Engineer: The binder covers a surface of the bacterial UPF0150 protein ssr1258 made of a helix, neighbouring strands and nearby loops. The binder is an antibody Fv, with each chain numbered sequentially.

The target sequence is MNKQEFYVLIERDEDGIYIGEVPQLKACYSQGETIDELMQNIREVIELCLEEIELESTSEFIGIQKVVV

The starting design is VH: EVQLVQSGAEVKKPGESLKISCKASGYTFTSHLIGWVRQMPGKGLEWMGIINPKRDVIRYSPSFQGQVTISADKSISTAYLQWSSLKASDTAMYYCARIEIEHRALDYWGQGTLVTVSS VL: DIQMTQSPSSLSASVGDRVTITCQASQDIRKNLNWYQQKPGKAPKLLIYDASSLFTGVPSRFSGSGSGTDFTLTISSLQPEDIATYYCQQGFLLTQFTFGQGTKVEIK

Predicted starting complex, target first:
């Protein structure tokens, strides 16, 4: 099984805490005081939220695009 | 119906090992996470840690890291909590609970296992 | 970590009274707040998830509200079988759940 890629949407709250969310997984989010800490923590949450089932779905997550209006 | 049935009460001496169990039924065991909660006599609920039994991924509360071992055997739908060397301060009620990942709630609980460690 | 503070620590009320318990998180946890009821000698049971959603089989006299840092559990008309200790729990950090210290509810 090849490595799976996940995207982390990162925001910073008013206390300077980084909050990350993975749109590809249901309820997959975490936080950290630094981006490095967030990435370590979110990796752990991804592993907890993942099923072992191979991803051969008919839909594929392509990415996130910014749109200005 | 979802059920979590825990192993029976234990009376132990300091330094002894112990492994308690939590057998799940009524759902696909690997579809949910299992967590462990400690309740010391007369005290509130304390989070201990979590396991994803499908992937065998385990994470501990900082207070319990290195103090206990969480594991599961998905072939018999059972989660475990284990001590290599019990202390008198480990005297408590221990609950397993199923975690619904979307709401991050402990939706079904075992009946508890009372562990008494006396010197 | 996220600290959860419940108020009051205990209360005593009459049958039929409206009871309110509060829970405050040390940071914004959105709506990731759950409530549990633990009757004497029993395991806890989930009452409310996502701050305000009733779990299966929970009587409609129980309700929850709030978001962010301040949350409330309300029993609209206290019944004898509601004697229990109530706990809030934050689910915002999956690997580090925390519980409030509990609120003991008794009948006068």
């Amino acid at each position: 099984m090849n490595k799976q890629e996940f995207y982390v949407l990162i925001e910073r709250d008013e206390d300077g805490i980084y909050i990350g969310e993975v749109p590809q997984l249901k309820a997959c989010y975490s936080q950290g005081e630094t981006i490095d800490e967030l990435m370590q923590n979110i990796r752990e949450v991804i592993e907890l939220c993942l099923e072992e089932i191979e991803l051969e779905s008919t839909s594929e997550f392509i990415g996130i695009q910014k749109v200005v209006v | 119906e979802v059920q979590l049935v825990q192993s029976g009460a234990e009376v132990k001496k300091p330094g002894e090992s112990l492994k308690i169990s939590c057998k799940a039924s009524g759902y696909t065991f690997t579809s949910h996470l299992i967590g462990w909660v400690r309740q010391m006599p007369g005290k509130g609920l304390e989070w201990m840690g979590i396991i994803n039994p499908k992937r065998d991924v385990i994470r501990y509360s900082p207070s319990f890291q290195g103090q206990v071992t969480i594991s599961a055997d998905k072939s018999i739908s059972t989660a475990y909590l284990q001590w290599s060397s019990l202390k008198a301060s480990d005297t408590a009620m221990y609950y397993c609970a199923r975690i619904e990942i979307e709401h991050r709630a402990l939706d079904y609980w075992g009946q508890g296992t009372l562990v008494t460690v006396s010197s | 970590d996220i600290q959860m503070t419940q108020s009051p620590s205990s209360l005593s009320a009459s049958v039929g009274d409206r009871v309110t318990i509060t829970c405050q998180a040390s940071q914004d946890i959105r709506k990731n707040l759950n409530w549990y009821q633990q009757k004497p000698g029993k395991a806890p049971k989930l009452l409310i998830y996502d701050a305000s959603s009733l779990f299966t089989g929970v009587p409609s006299r129980f309700s929850g509200s709030g978001s962010g840092t301040d949350f409330t559990l309300t029993i609209s008309s206290l019944q004898p079988e509601d004697i229990a200790t109530y706990y809030c729990q934050q689910g915002f950090l999956l690997t580090q759940f925390t519980f409030g210290q509990g609120t003991k509810v008794e009948i006068k």

Analyst: All structures and outcomes here come from computation rather than experiment. Binder residues are marked heavy or light, and unmarked ones are the target's. Each design is compared with the template, the best design so far.

Engineer: Heavy I50 rests on the helix at L48, and light Q27 hydrogen-bonds to Q31. Do heavy I50F and light Q27F render the binder less effective?

Analyst: No, it is predicted to be about equally effective, so the template stays. The pose shifts: heavy F50 has no steady contact, while light F27 lies against D13 and I19. Gains and losses may cancel.

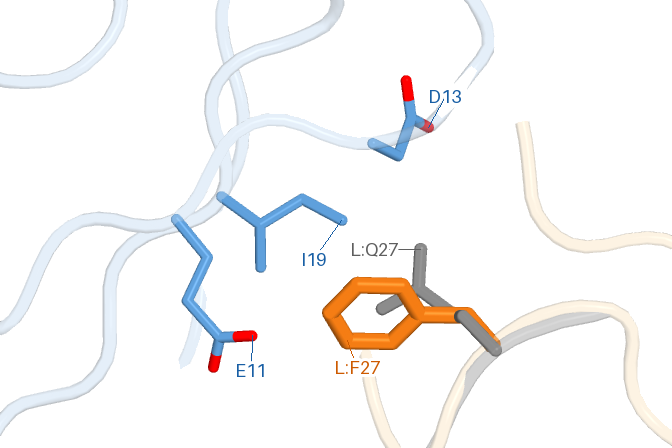
Light Q27F near E11, D13 and I19, with the old binder laid onto the new pose; close-ups show old side chains gray, new ones orange and target residues blue. Only one of the repeated predictions is pictured each time, with dashes for its possible hydrogen bonds; the text counts only contacts that most of the models share.

Engineer: Heavy E102 forms a salt bridge with K26, and light L93 leans on Q31. How do heavy E102D and light L93N change affinity?

Analyst: They probably leave it unchanged, and neither is kept. The shorter aspartate still pairs with K26. Light N93 lets go of Q31, but light F92 picks it up, perhaps compensating.

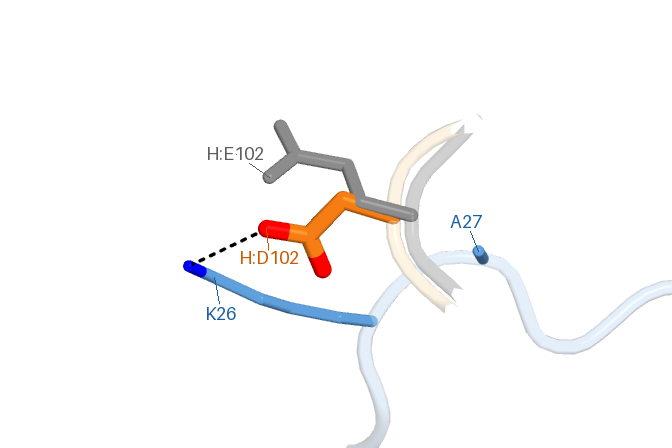
Heavy E102D with K26 and A27.

Engineer: Heavy K54 lies against loop residue E52, and light L93 against Q31. If heavy K54P and light L93E were made, would binding suffer?

Analyst: No, predicted binding would improve greatly, and this becomes the template. Light E93 hydrogen-bonds to S30 and Q31, suggesting that this polar stretch of strand suits a carboxylate. Heavy P54 still meets E52 and may stiffen CDR-H2. Either mutation could be responsible.

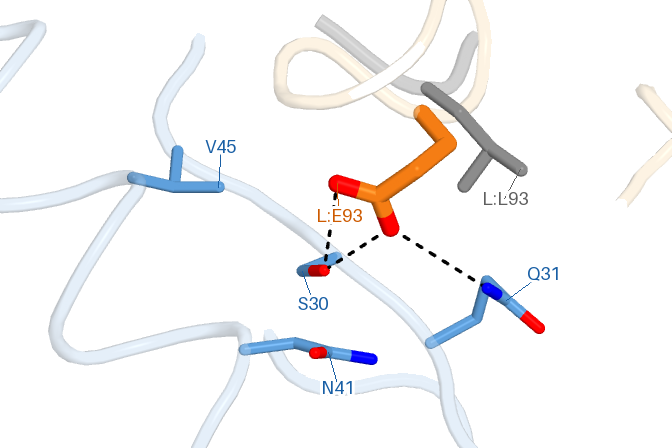
Light L93E with S30, Q31, N41 and V45.

Engineer: Heavy T30 grazes E52, and light G91 grazes Y29. How does a design with heavy T30Y and light G91R fare?

Analyst: It fares worse in the prediction. Heavy Y30 finds no steady partner, and light R91 still only skims Y29. The contacts don't explain the drop.

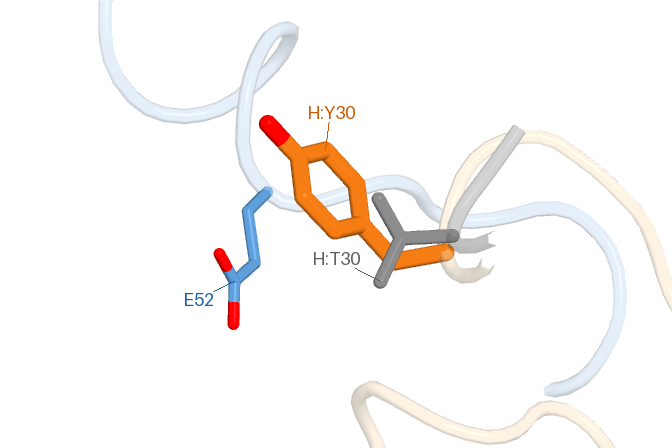
Heavy T30Y with E52.

Engineer: Heavy H32 has no steady contact, and heavy V57 sits on E47 and L48. Assess whether heavy H32Y with heavy V57I gains or loses affinity.

Analyst: Likely neither; predicted affinity holds, and the template stays. Heavy Y32 is equally unengaged, and heavy I57 covers the same helix residues as valine. Heavy R55 gains a hydrogen bond to the E51 backbone, without evident benefit.

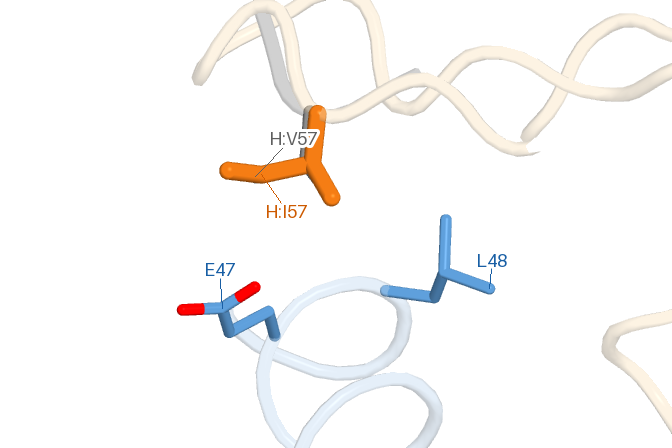
Heavy V57I with E47 and L48.

Engineer: Heavy P54 rests on E52, and light E93 bonds to S30 and Q31. Determine whether binding rises after heavy P54K and light E93N.

Analyst: No, computed binding falls. Heavy K54 only brushes E52 and I53, and light N93 loses those hydrogen bonds. Heavy N52 loosens its hold on the helix, and heavy K74 loses a salt bridge to E52, so both sites may contribute.

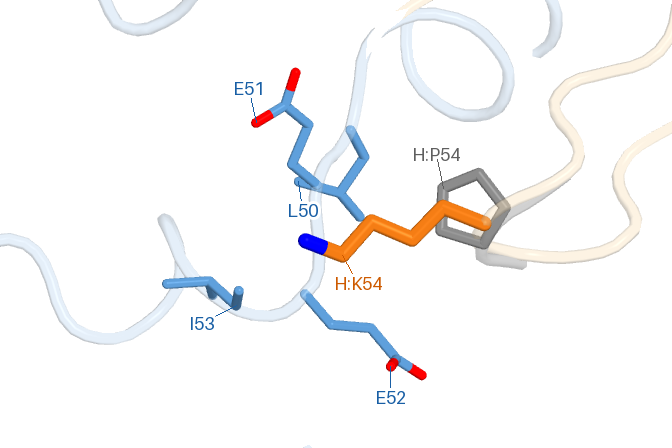
Heavy P54K with L50, E51, E52 and I53.

Engineer: Heavy R59 makes a salt bridge to E44, and light F92 nestles against I19, Y29 and Q31. Do heavy R59D and light F92Y make the binder less effective?

Analyst: Yes, far less by prediction, with no reliable bound arrangement. Aspartate would face the like charge of E44, a plausible cause, though the tyrosine's added hydroxyl cannot be ruled out.

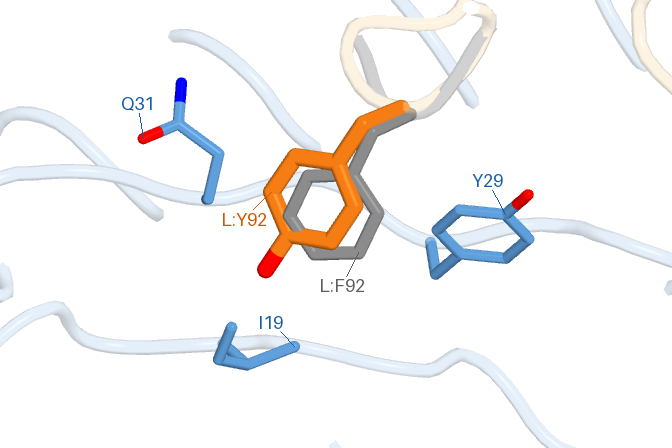
Light F92Y with I19, Y29 and Q31, the variant laid onto the earlier design's pose.

Engineer: Heavy V57 sits on E47 and L48, while light T95 skims N41, E44, V45 and L48. How do heavy V57S and light T95G change affinity?

Analyst: They probably raise it, and this design becomes the template. Heavy S57 hydrogen-bonds to the side chain and backbone of E47, which valine's side chain cannot do. Light G95 only grazes L48. Heavy R55 gains a salt bridge to E47, and heavy R59 a hydrogen bond to N41. Smaller residues may let the helix settle closer, though the credit cannot be divided.

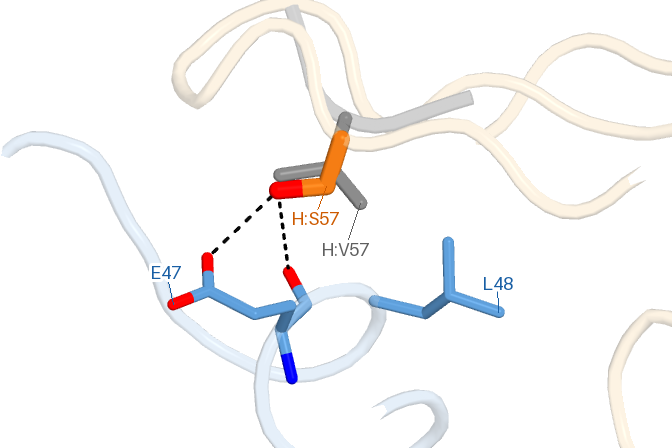
Heavy V57S with E47 and L48.

Engineer: Heavy E102 pairs with K26, and light F92 covers I19, Y29 and Q31. Would binding suffer with heavy E102L and light F92L?

Analyst: Yes, predicted binding would suffer badly, and the model cannot place the binder with confidence. The leucines remove both the charge facing K26 and the ring against the strands; either loss could matter.

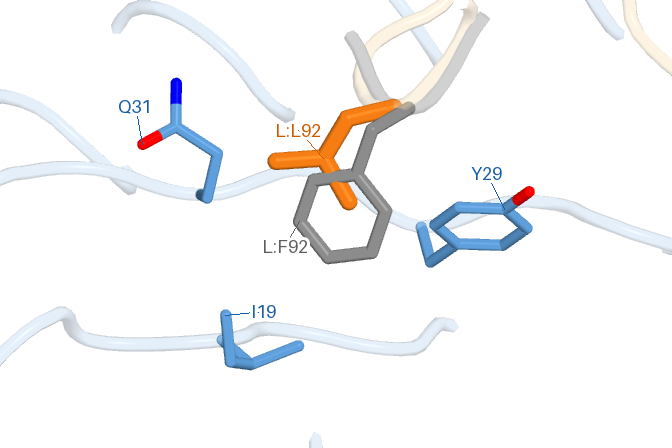
Light F92L with I19, Y29 and Q31, the variant laid onto the earlier design's pose.

Engineer: Heavy P54 now touches E51 and E52, and light E93 bonds to S30 and the Q31 backbone. How does a design with heavy P54K and light E93L compare with the template?

Analyst: It is predicted to fare far worse. Both restored residues reach the same neighbours, but leucine's side chain cannot hydrogen-bond. Heavy K74 also loses E52, and heavy R104 its bond to the Y29 backbone. Proximity alone seems insufficient.

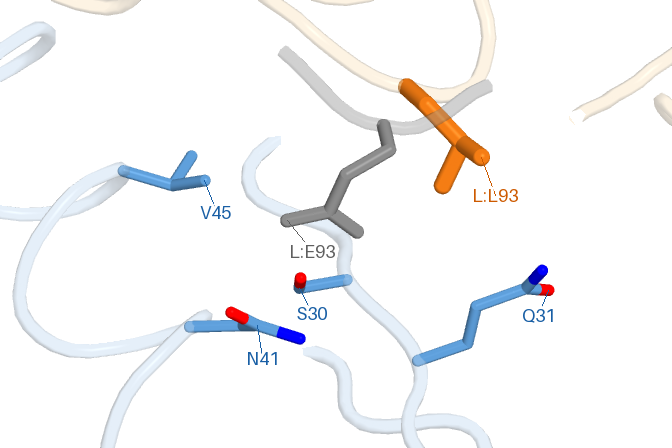
Light E93L with S30, Q31, N41 and V45.

Engineer: Heavy R55 pairs with E47 and lies along L50 and E51; light G95 grazes L48. Is affinity likely to be gained or lost with heavy R55Y and light G95I?

Analyst: A large loss is expected. Heavy Y55 bonds to the E51 backbone but cannot replace the salt bridge. Light I95 only skims the helix, while heavy S57, R59 and K74 each lose a polar link. Lost charge, added bulk or both may be to blame.

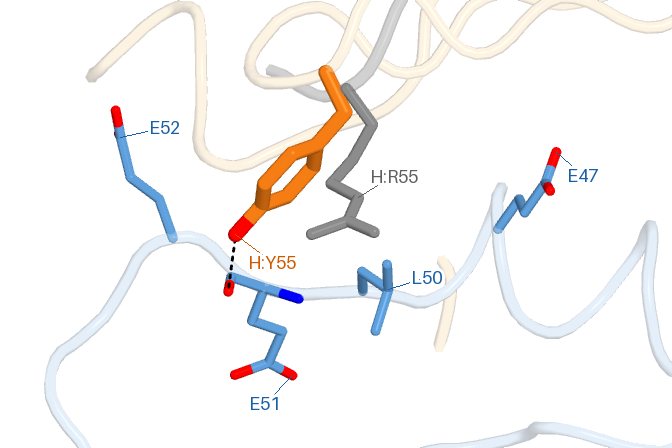
Heavy R55Y with E47, L50, E51 and E52.

Engineer: Heavy P54 rests on E51 and E52, and light G91 brushes Y29. Does binding rise after heavy P54L and light G91E?

Analyst: No, it falls in the prediction. Both keep their neighbours, but heavy S57 loses its bond to the E47 backbone and heavy K74 its salt bridge. Proline may hold CDR-H2 in shape, although the light mutation could also hurt.

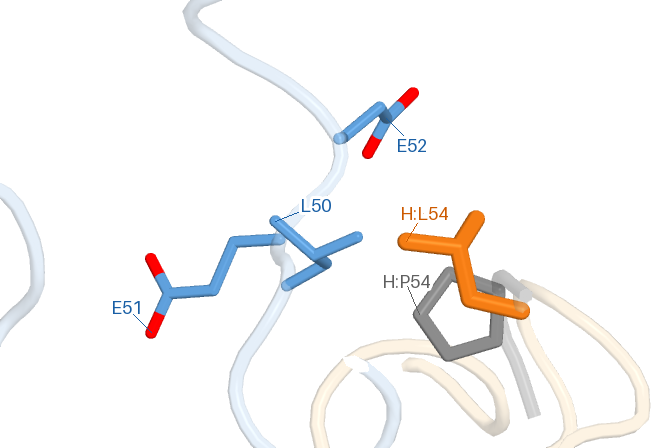
Heavy P54L with L50, E51 and E52.

Engineer: Heavy S57 bonds to E47. Heavy R104 lies on Y29 and bonds to the backbone of A27 and Y29. Do heavy S57N and heavy R104I render the binder less effective?

Analyst: Yes, it is modelled as far less effective. Heavy N57 touches E47 without hydrogen bonding, and heavy I104 merely rests on A27. Light N32 also loses its bond to Y29. Asparagine may be too long here, and isoleucine offers no side-chain donor.

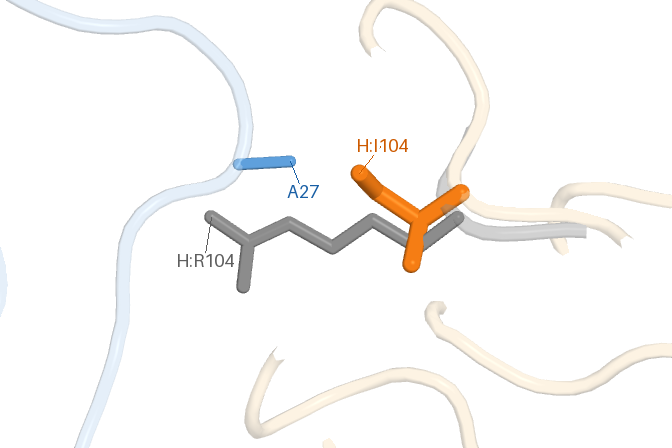
Heavy R104I with A27, the old binder laid onto the new pose.

Engineer: Heavy L33 only brushes L48, and heavy P54 meets E51 and E52. What do heavy L33R and heavy P54G do to affinity?

Analyst: They probably lower it sharply, and no dependable pose emerges. Arginine would bring charge beside hydrophobic L48, and glycine could slacken CDR-H2, but both explanations are inferences.

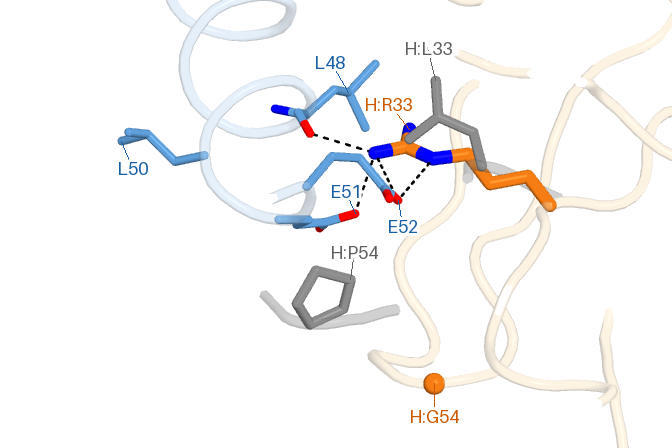
Heavy L33R and heavy P54G with L48, L50, E51 and E52.

Engineer: Heavy R59 engages N41, E44 and L48, and heavy R104 holds A27 and Y29. If heavy R59H and heavy R104L were made, would binding suffer?

Analyst: Yes, severely according to the prediction, which leaves the placement uncertain. Histidine is shorter and mostly neutral, and leucine is nonpolar, so both arginines' polar contacts are presumably at risk.

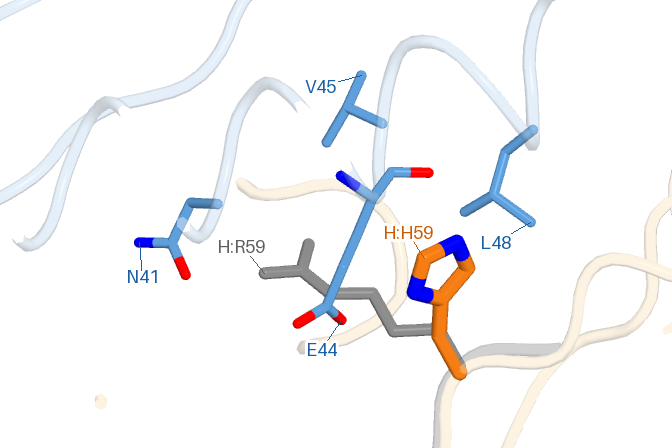
Heavy R59H with N41, E44, V45 and L48, the variant laid onto the earlier design's pose.

Engineer: Heavy I50 rests on L48, and light D28 sits near the like charge of D13. How does a design with heavy I50F and light D28S fare?

Analyst: Far worse by computation, without a convincing pose, even though serine should ease the repulsion. Heavy I50F earlier scored about evenly, with a different partner mutation and a shifted pose. The ring may fit poorly against L48, but it isn't isolated as the cause.

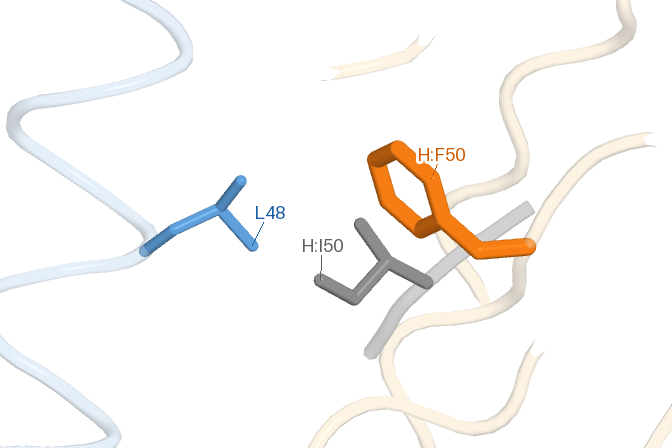
Heavy I50F with L48.

Engineer: Heavy N52 hydrogen-bonds to the backbone of E47, L48 and L50, and light R30 pairs with E11. Assess whether heavy N52F with light R30Y gains or loses affinity.

Analyst: It is likely to lose affinity. Heavy F52 lies against L48, L50 and E51 without those bonds, and heavy S57 loses a bond to E47. Light Y30 gives up the salt bridge and only skims D13 and I19. The rings seem poor substitutes for polar contacts.

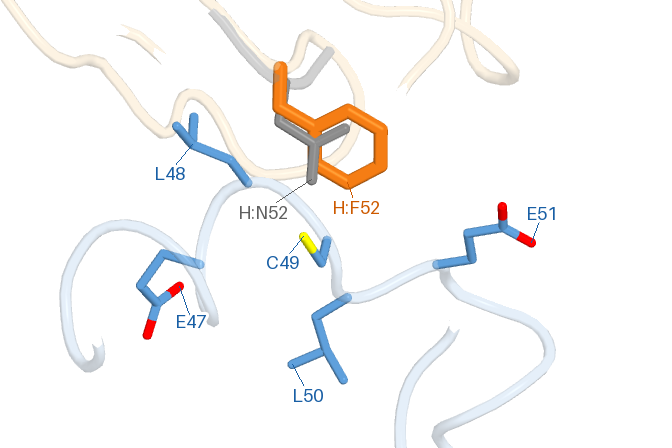
Heavy N52F with E47, L48, C49, L50 and E51.

Engineer: Which design is best overall?

Analyst: The one carrying heavy K54P and V57S with light L93E and T95G. It is predicted to bind far better than the start, with moderate confidence in its interface.

Its sequence is VH: EVQLVQSGAEVKKPGESLKISCKASGYTFTSHLIGWVRQMPGKGLEWMGIINPPRDSIRYSPSFQGQVTISADKSISTAYLQWSSLKASDTAMYYCARIEIEHRALDYWGQGTLVTVSS VL: DIQMTQSPSSLSASVGDRVTITCQASQDIRKNLNWYQQKPGKAPKLLIYDASSLFTGVPSRFSGSGSGTDFTLTISSLQPEDIATYYCQQGFELGQFTFGQGTKVEIK

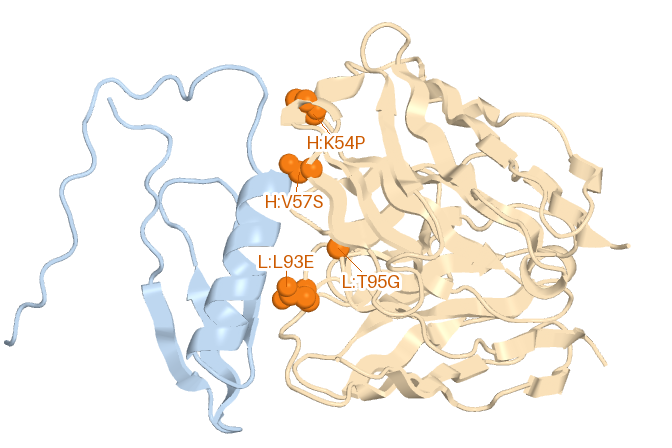
The final complex, with the target pale blue, the binder pale orange and side chains that differ from the start as orange spheres.

Engineer: What does this target want from a binder?

Analyst: Since mutations come in pairs, individual preferences are inferred. Along the acidic helix and following loop, the predictions favor positive charge: heavy R59 at E44, heavy R55 at E47 and heavy K74 at E52. They favor heavy N52 for backbone bonds, a small hydroxyl at heavy 57, proline at heavy 54 and glycine at light 95, with aliphatic heavy I50 and light L94 against L48.

Around the strands, they favor light E93 bonding to S30 and Q31, light F92 against I19 and Y29, heavy R104 bonding to the backbone, light R30 opposite E11, and either acidic residue at heavy 102 opposite K26.

They argue against acid facing E44, large or charged residues replacing light G91, and trading hydrogen bonds or salt bridges for hydrophobic bulk.